Q: The target is a DUF2524 family protein from a Syntrophomonadaceae bacterium.

Target sequence: MTVKSRYQKLNQQLYHSSQEAIRTAQQAHNAVTQAQSSLLPQEIQYAEHKVCEALSYLRQVQDQLQNQDIAPEIRQSLKQEESRLMQEYELF

Starting nanobody, numbered sequentially along the chain: QVQLQESGGGLVQAGGSLRLSCVASGRDGDRPLIVWFRQAPGKERKFVAAILRRSTKYAESVKGRFTISRDNAKNTVHLQMNSLKPEDTAVYYCHSYDYKVDEDYWGKGTQVTVSS

The predicted pose of the binder on its target:
Amino acid sequence: MTVKSRYQKLNQQLYHSSQEAIRTAQQAHNAVTQAQSSLLPQEIQYAEHKVCEALSYLRQVQDQLQNQDIAPEIRQSLKQEESRLMQEYELF
Amino acid sequence: QVQLQESGGGLVQAGGSLRLSCVASGRDGDRPLIVWFRQAPGKERKFVAAILRRSTKYAESVKGRFTISRDNAKNTVHLQMNSLKPEDTAVYYCHSYDYKVDEDYWGKGTQVTVSS
């Protein structure tokens, strides 16, 4: 495997991880919305867990992207999701 | 305006324990999300553990061995590292993101060395 081929494979993995992180953030948002509607203690606890999972993953992927030459729109999307979810959680 | 400082690193034999601390200082004392990363020589920085208020998440490689926790004062986060292995050798960094000002804060890191 050449150096160029390793960079191409890494970029594909980072695109995949970015999309997974965004999906995980959407799941956390949905859990927060459900917990706000139901106010059931178990759903509130689940939502807090999902938010922690999503924010952890968003931060992990952003750190991996920090030194890569990858599309700026992906970086912007990840940061926007991180900020939105943190703000949503502060109000939760 | 916020500074993070790690401490508690050192040299320890395999099977031993260390307790790392991350102290946040500055005007905004509450840091609801703190993330630990580590970086071994010649390797990319890797996620270790995160705490959001009191909810936690761990990398698979450290589950059951490491515990992240927060002091009652909320300005200090600890990483208790038990059953240490040589592959845990790294510089450990804590990180905080403040979404209100869009700023990332990193500590300078603390060295952990686990010998066989």
């Amino acid at each position: 495997m050449t150096v160029k081929s390793r960079y191409q494979k890494l970029n594909q993995q980072l695109y995949h991880s970015s999309q997974e992180a965004i999906r995980t953030a959407q799941q956390a948002h949905n859990a927060v919305t459900q917990a706000q509607s139901s106010l059931l203690p178990q759903e509130i606890q689940y939502a807090e867990h999902k938010v922690c999972e999503a924010l952890s993953y968003l931060r992990q992927v952003q750190d991996q992207l920090q030194n890569q030459d990858i599309a700026p729109e992906i970086r912007q999307s990840l940061k926007q999701e991180e900020s939105r979810l943190m703000q949503e959680y502060e109000l939760f | 305006q916020v500074q993070l400082q790690e401490s508690g690193g050192g040299l320890v034999q395999a099977g031993g324990s260390l307790r790392l601390s991350c102290v946040a200082s500055g005007r905004d004392g509450d840091r609801p999300l703190i993330v630990w990363f580590r970086q071994a020589p010649g390797k990319e920085r890797k996620f270790v553990a995160a705490i959001l208020r009191r909810s936690t998440k761990y990398a698979e490689s450290v589950k059951g061995r490491f515990t992240i926790s927060r002091d009652n004062a909320k300005n200090t986060v600890h990483l208790q590292m038990n059953s240490l292995k040589p592959e845990d050798t790294a510089v450990y960094y804590c990180h905080s993101y403040d979404y209100k000002v869009d700023e990332d804060y990193w500590g300078k890191g603390t060295q952990v060395t686990v010998s066989s």

A: Every structure and binding effect here is a computed prediction, and none is an experimental measurement.

Q: The first candidate is p.Ser55Arg, in the binder's CDR2, where the serine rests against the target's Cys52. Before it goes on the order sheet, does it hurt binding?

A: Yes, predicted binding suffers badly. No reliable bound structure emerges, so there are no new contacts to describe. A long, charged arginine may not fit where a small serine meets the helix. The parent sequence keeps Ser55.

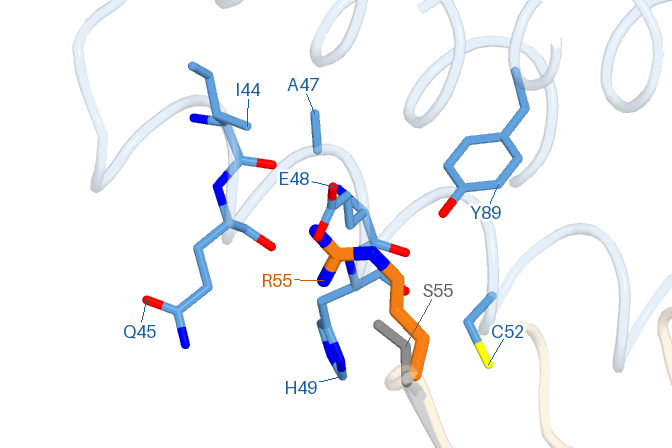
The p.Ser55Arg edit overlaid on the parent's pose near the target's Glu48, His49 and Cys52, with the old side chain gray, the new one orange and target residues blue. Only one of the repeated predictions is pictured each time, with dashes for its possible hydrogen bonds; the text follows the consensus of the predictions, so the two can differ.

Q: Also in CDR2, Arg53 lies against the target's Tyr89. What is the expected outcome of p.Arg53Asn relative to the parent sequence?

A: Binding is likely improved. Asn53 gives up the Tyr89 contact, but sits against the target's Glu48 and hydrogen-bonds to it. A short amide that can donate a hydrogen bond seems to suit this spot better than a long, flexible arginine. The edit joins the parent sequence.

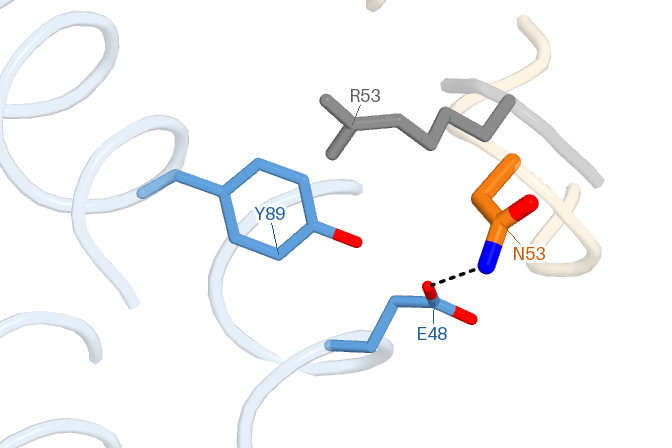
The p.Arg53Asn edit with the target's Glu48 and Tyr89.

Q: His95, in CDR3, packs against the target's Arg59 and hydrogen-bonds to it. Does p.His95Glu make a better, worse or equivalent binder?

A: A much worse binder, by prediction. Glu95 does form a salt bridge with Arg59, and the binder's Lys57 and Asp102 gain bridges to the target's Glu53 and Lys79. But the histidine's packing is gone, the binder's Asp104 loses its bridge to Lys79, and its Tyr97 shifts from Lys79 and Ser83 onto Arg59. The added charge pairs apparently cannot make up for the missing ring and the rearranged contacts. His95 stays.

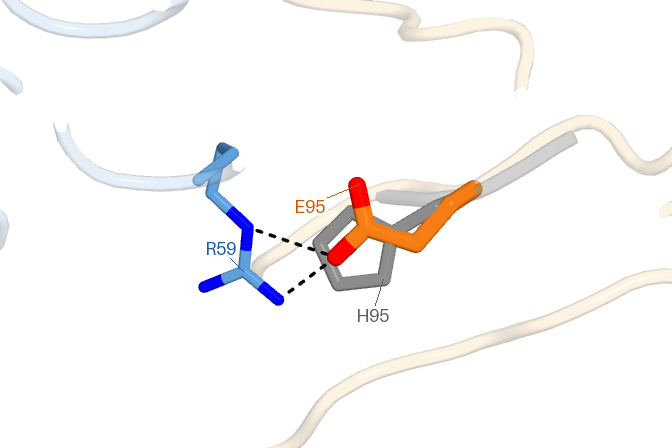
The p.His95Glu edit with the target's Arg59.

Q: In the current parent sequence, Ser55 hydrogen-bonds to the target's Glu48 and touches both Glu48 and Cys52. How would you describe the impact of p.Ser55Ile?

A: Strongly negative, most likely, and the complex cannot be modelled with confidence. Isoleucine has no hydroxyl to offer Glu48 and adds branched bulk. Taken with the arginine result, this suggests a site with little spare room. The edit is dropped.

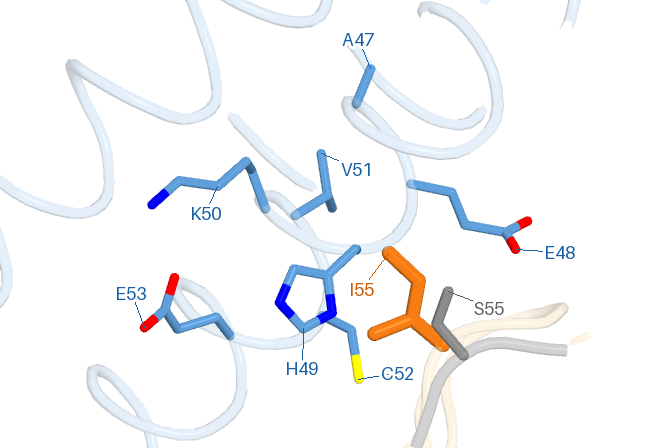
The p.Ser55Ile edit superimposed on the parent's pose, near the target's Glu48, His49 and Cys52.

Q: Tyr99 of CDR3 lies along the target's Ser83, Met86, Gln87 and Glu90, with a hydrogen bond to Glu90. Can you characterise the outcome of p.Tyr99His?

A: Predicted binding is essentially unchanged. His99 no longer touches Ser83, but keeps the other contacts and the hydrogen bond. Either polar aromatic ring seems able to do this job. With no clear gain, the parent sequence retains tyrosine.

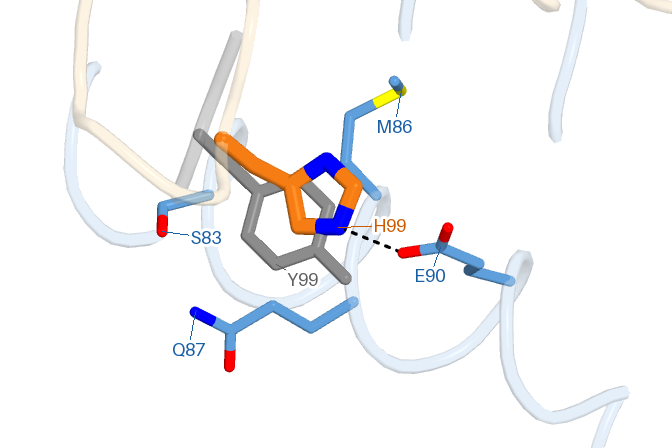
The p.Tyr99His edit with the target's Ser83, Met86, Gln87 and Glu90.

Q: Now p.Ser55Arg comes up with Asn53 in place, the serine being bonded to the target's Glu48 and touching Cys52. Would this binder hold on more firmly?

A: No, it is expected to hold far less firmly, again without a dependable bound structure. Arginine could in principle pair with Glu48, but an opposite charge nearby is of little use if the side chain cannot fit, which is the likely problem. Serine remains.

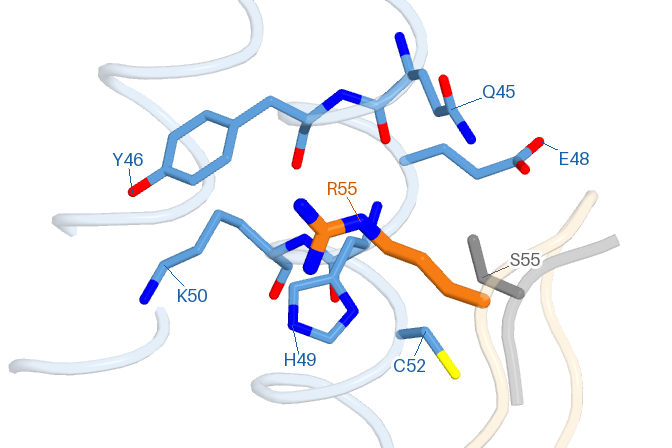
The p.Ser55Arg edit placed on the pose of the Asn53 parent, near the target's Glu48, His49 and Cys52.

Q: In CDR1, Leu33 contacts the target's Leu55. Would p.Leu33Ile hurt binding if I ordered it?

A: Yes, the predicted loss is large, and no trustworthy pose is found. Isoleucine is the same size as leucine and similarly hydrophobic, but it branches right beside the backbone. That shape may crowd the loop or reach Leu55 poorly. The edit is not kept.

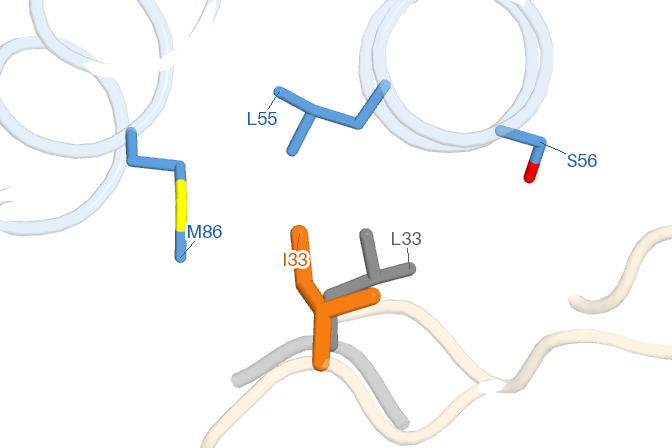
The p.Leu33Ile edit overlaid on the parent's pose, with the target's Leu55, Ser56 and Met86.

Q: What is expected of p.His95Trp, which replaces the ring that leans on and hydrogen-bonds to the target's Arg59?

A: Binding is likely much impaired relative to the parent sequence, and the binder's placement becomes uncertain. Tryptophan often stacks well on arginine, but its double ring may be too large here, and it cannot accept a hydrogen bond as histidine can. His95 is retained.

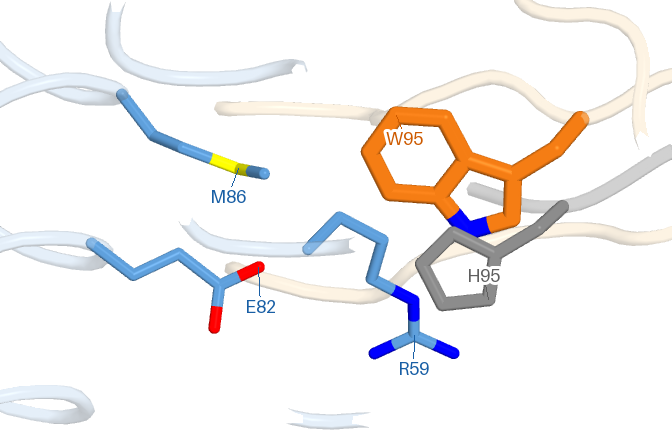
The p.His95Trp edit with the target's Arg59, Glu82 and Met86.

Q: The binder's Leu52, in CDR2, nestles against the target's Val51, Cys52 and Tyr89. Is p.Leu52Phe better, worse or equivalent?

A: Far worse in the prediction, with no convincing docked arrangement. The patch is largely hydrophobic, so shape is the more plausible trouble: a rigid, flat ring may not settle where leucine does. Leucine stays.

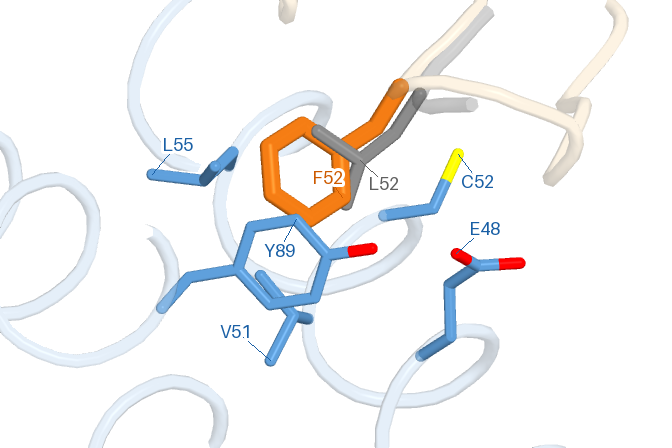
The p.Leu52Phe edit superimposed on the parent's pose, with the target's Val51, Cys52, Leu55 and Tyr89.

Q: Pro32 in CDR1 only grazes the target's Met86. What impact does p.Pro32Ala have?

A: Most likely a strongly negative one, with no well-defined complex. So slight a contact does not explain this. Proline restricts the backbone, and it may hold CDR1 in a shape that presents the neighbouring residue 33 to the target. The parent sequence keeps it.

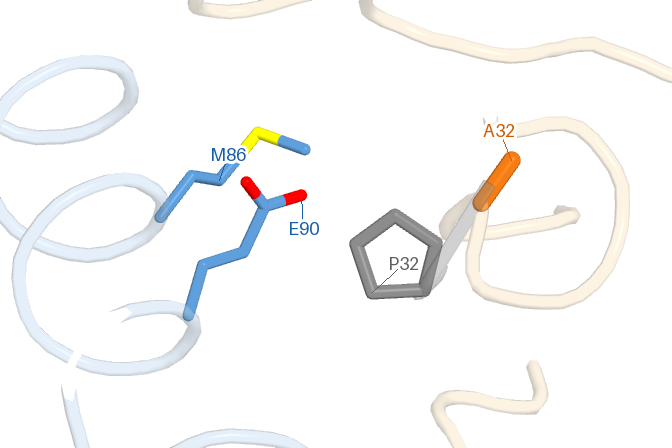
The p.Pro32Ala edit placed on the parent's pose, with the target's Met86 and Glu90.

Q: Asp104 in CDR3 forms salt bridges with the target's Arg59 and Lys79. How would you characterise p.Asp104Met?

A: Predicted binding is severely impaired, and no pose is reliable. Uncharged methionine can make neither bridge, which probably leaves these positive side chains short of a partner. The aspartate is kept.

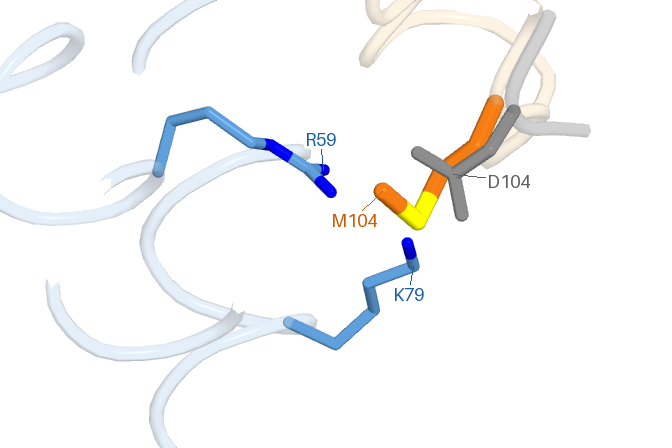
The p.Asp104Met edit overlaid on the parent's pose, with the target's Arg59 and Lys79.

Q: With p.His95Gln, an amide replaces the ring that packs and hydrogen-bonds against the target's Arg59. Would the binder grip more firmly?

A: No, much less firmly, according to the prediction. Gln95 keeps the hydrogen bond but not the packing. Elsewhere, the binder's Leu33 reaches Met86, its Asn53 bonds to Tyr89 and its Asp102 pairs with Lys79. Meanwhile Asn53 stops packing against Glu48, and Tyr97 against Lys79 and Ser83. As with glutamate, a polar link to Arg59 appears insufficient without the compact ring. The edit is set aside.

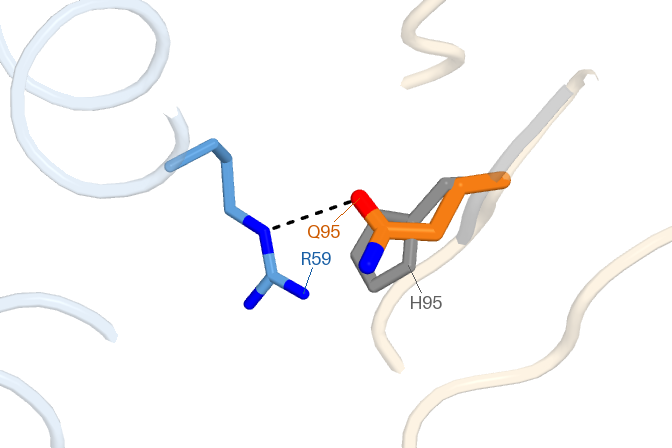
The p.His95Gln edit with the target's Arg59.

Q: Then p.His95Tyr puts a different ring in place of the histidine that contacts the target's Arg59. Before I order it, does it hurt?

A: Yes, binding is expected to suffer greatly, and the bound arrangement is left in doubt. Tyrosine is longer than histidine and carries its polar group at the far tip. Together, the substitutions here suggest that both histidine's size and the placement of its nitrogens matter. It remains in the parent sequence.

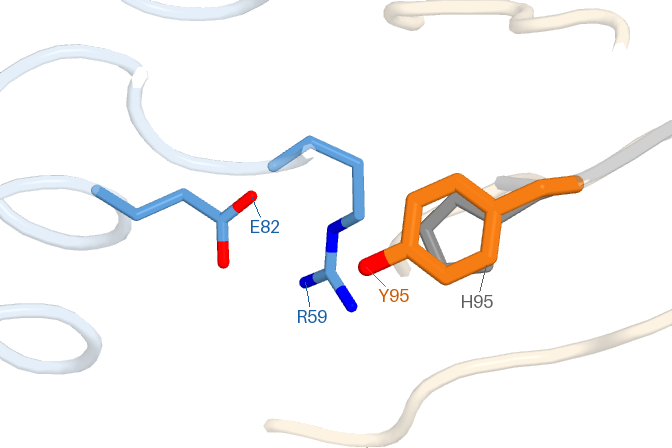
The p.His95Tyr edit superimposed on the parent's pose, with the target's Arg59 and Glu82.

Q: Back in CDR1, Leu33 touches the target's Leu55. What is the expected result of p.Leu33Phe?

A: Likely improved binding. Phe33 keeps the Leu55 contact and extends to the target's Ser56. The binder's Pro32 now rests against Glu90, and its Ser55 adds a backbone hydrogen bond to Glu48. The ring probably covers more of the helix without isoleucine's branching near the backbone. This candidate becomes the parent sequence, carrying Phe33 and Asn53.

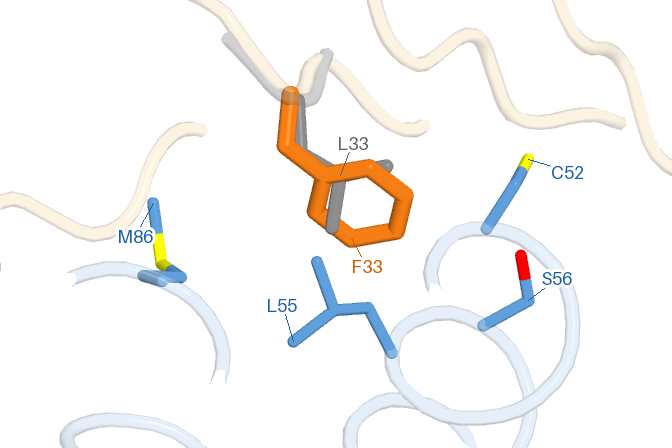
The p.Leu33Phe edit with the target's Cys52, Leu55, Ser56 and Met86.

Q: Lys57 of CDR2 lies against the target's Ser56. Is p.Lys57Asn a better binder, a worse one or equivalent?

A: About equivalent, as predicted. Asn57 hydrogen-bonds to Ser56. The binder's Asn53 gains a bond to Tyr89 but stops packing against Glu48, and its Leu52 loses touch with Leu55. These changes seem to cancel, and a positive charge looks unnecessary here. The parent sequence keeps lysine.

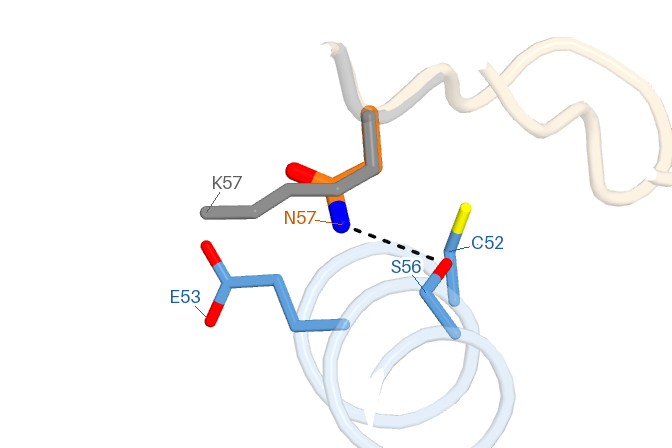
The p.Lys57Asn edit with the target's Cys52, Glu53 and Ser56.

Q: Phe33 sits against the target's Leu55 and Ser56. How would you describe the impact of p.Phe33Tyr?

A: Very negative, most likely, with no credible bound structure. The only addition is a hydroxyl, which may collide with nearby atoms or be buried without a partner. Phenylalanine stays.

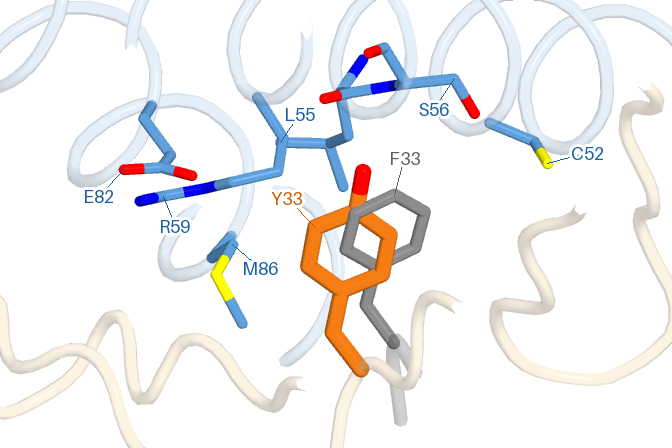
The p.Phe33Tyr edit overlaid on the parent's pose, with the target's Leu55, Ser56, Arg59 and Met86.

Q: Which design comes out best overall?

A: The one with p.Leu33Phe + p.Arg53Asn. It is predicted to bind far better than the starting nanobody, and its interface is modelled with confidence.

Final sequence: QVQLQESGGGLVQAGGSLRLSCVASGRDGDRPFIVWFRQAPGKERKFVAAILNRSTKYAESVKGRFTISRDNAKNTVHLQMNSLKPEDTAVYYCHSYDYKVDEDYWGKGTQVTVSS

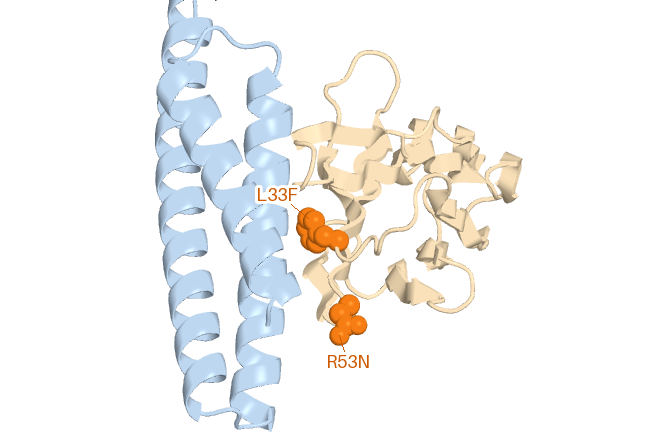
The whole final complex, with the target pale blue, the binder pale orange and the changed side chains, Phe33 and Asn53, as orange spheres.

Q: What does this target want from a binder?

A: The predictions favor a close fit to its helices. In CDR1, that means proline at 32 and phenylalanine at 33, against the target's Leu55 and Ser56. In CDR2, it means leucine at 52 on the patch around Val51, Cys52 and Tyr89, with small hydrogen-bonding residues, Asn53 and Ser55, facing Glu48. In CDR3, they favor histidine at 95 against Arg59, and aspartate at 104 bridging Arg59 and Lys79 despite the like charge of Glu82 nearby.

There is some freedom at binder position 99, which accepts tyrosine or histidine, and at 57, which accepts lysine or asparagine. The binder's Tyr97 covers the target's Lys79, Glu82, Ser83 and Met86, while framework residues Phe37, Arg45 and Phe47 meet the stretch from Ser56 to Asp63. None of these is edited, so their tolerance is unknown.

The predictions disfavor extra bulk at 52, 55 and 95, early branching or a hydroxyl at 33, and removing Pro32, the His95 ring or the Asp104 charge. At this site, a new salt bridge or a chemically similar side chain appears to be no substitute for the shape that fits.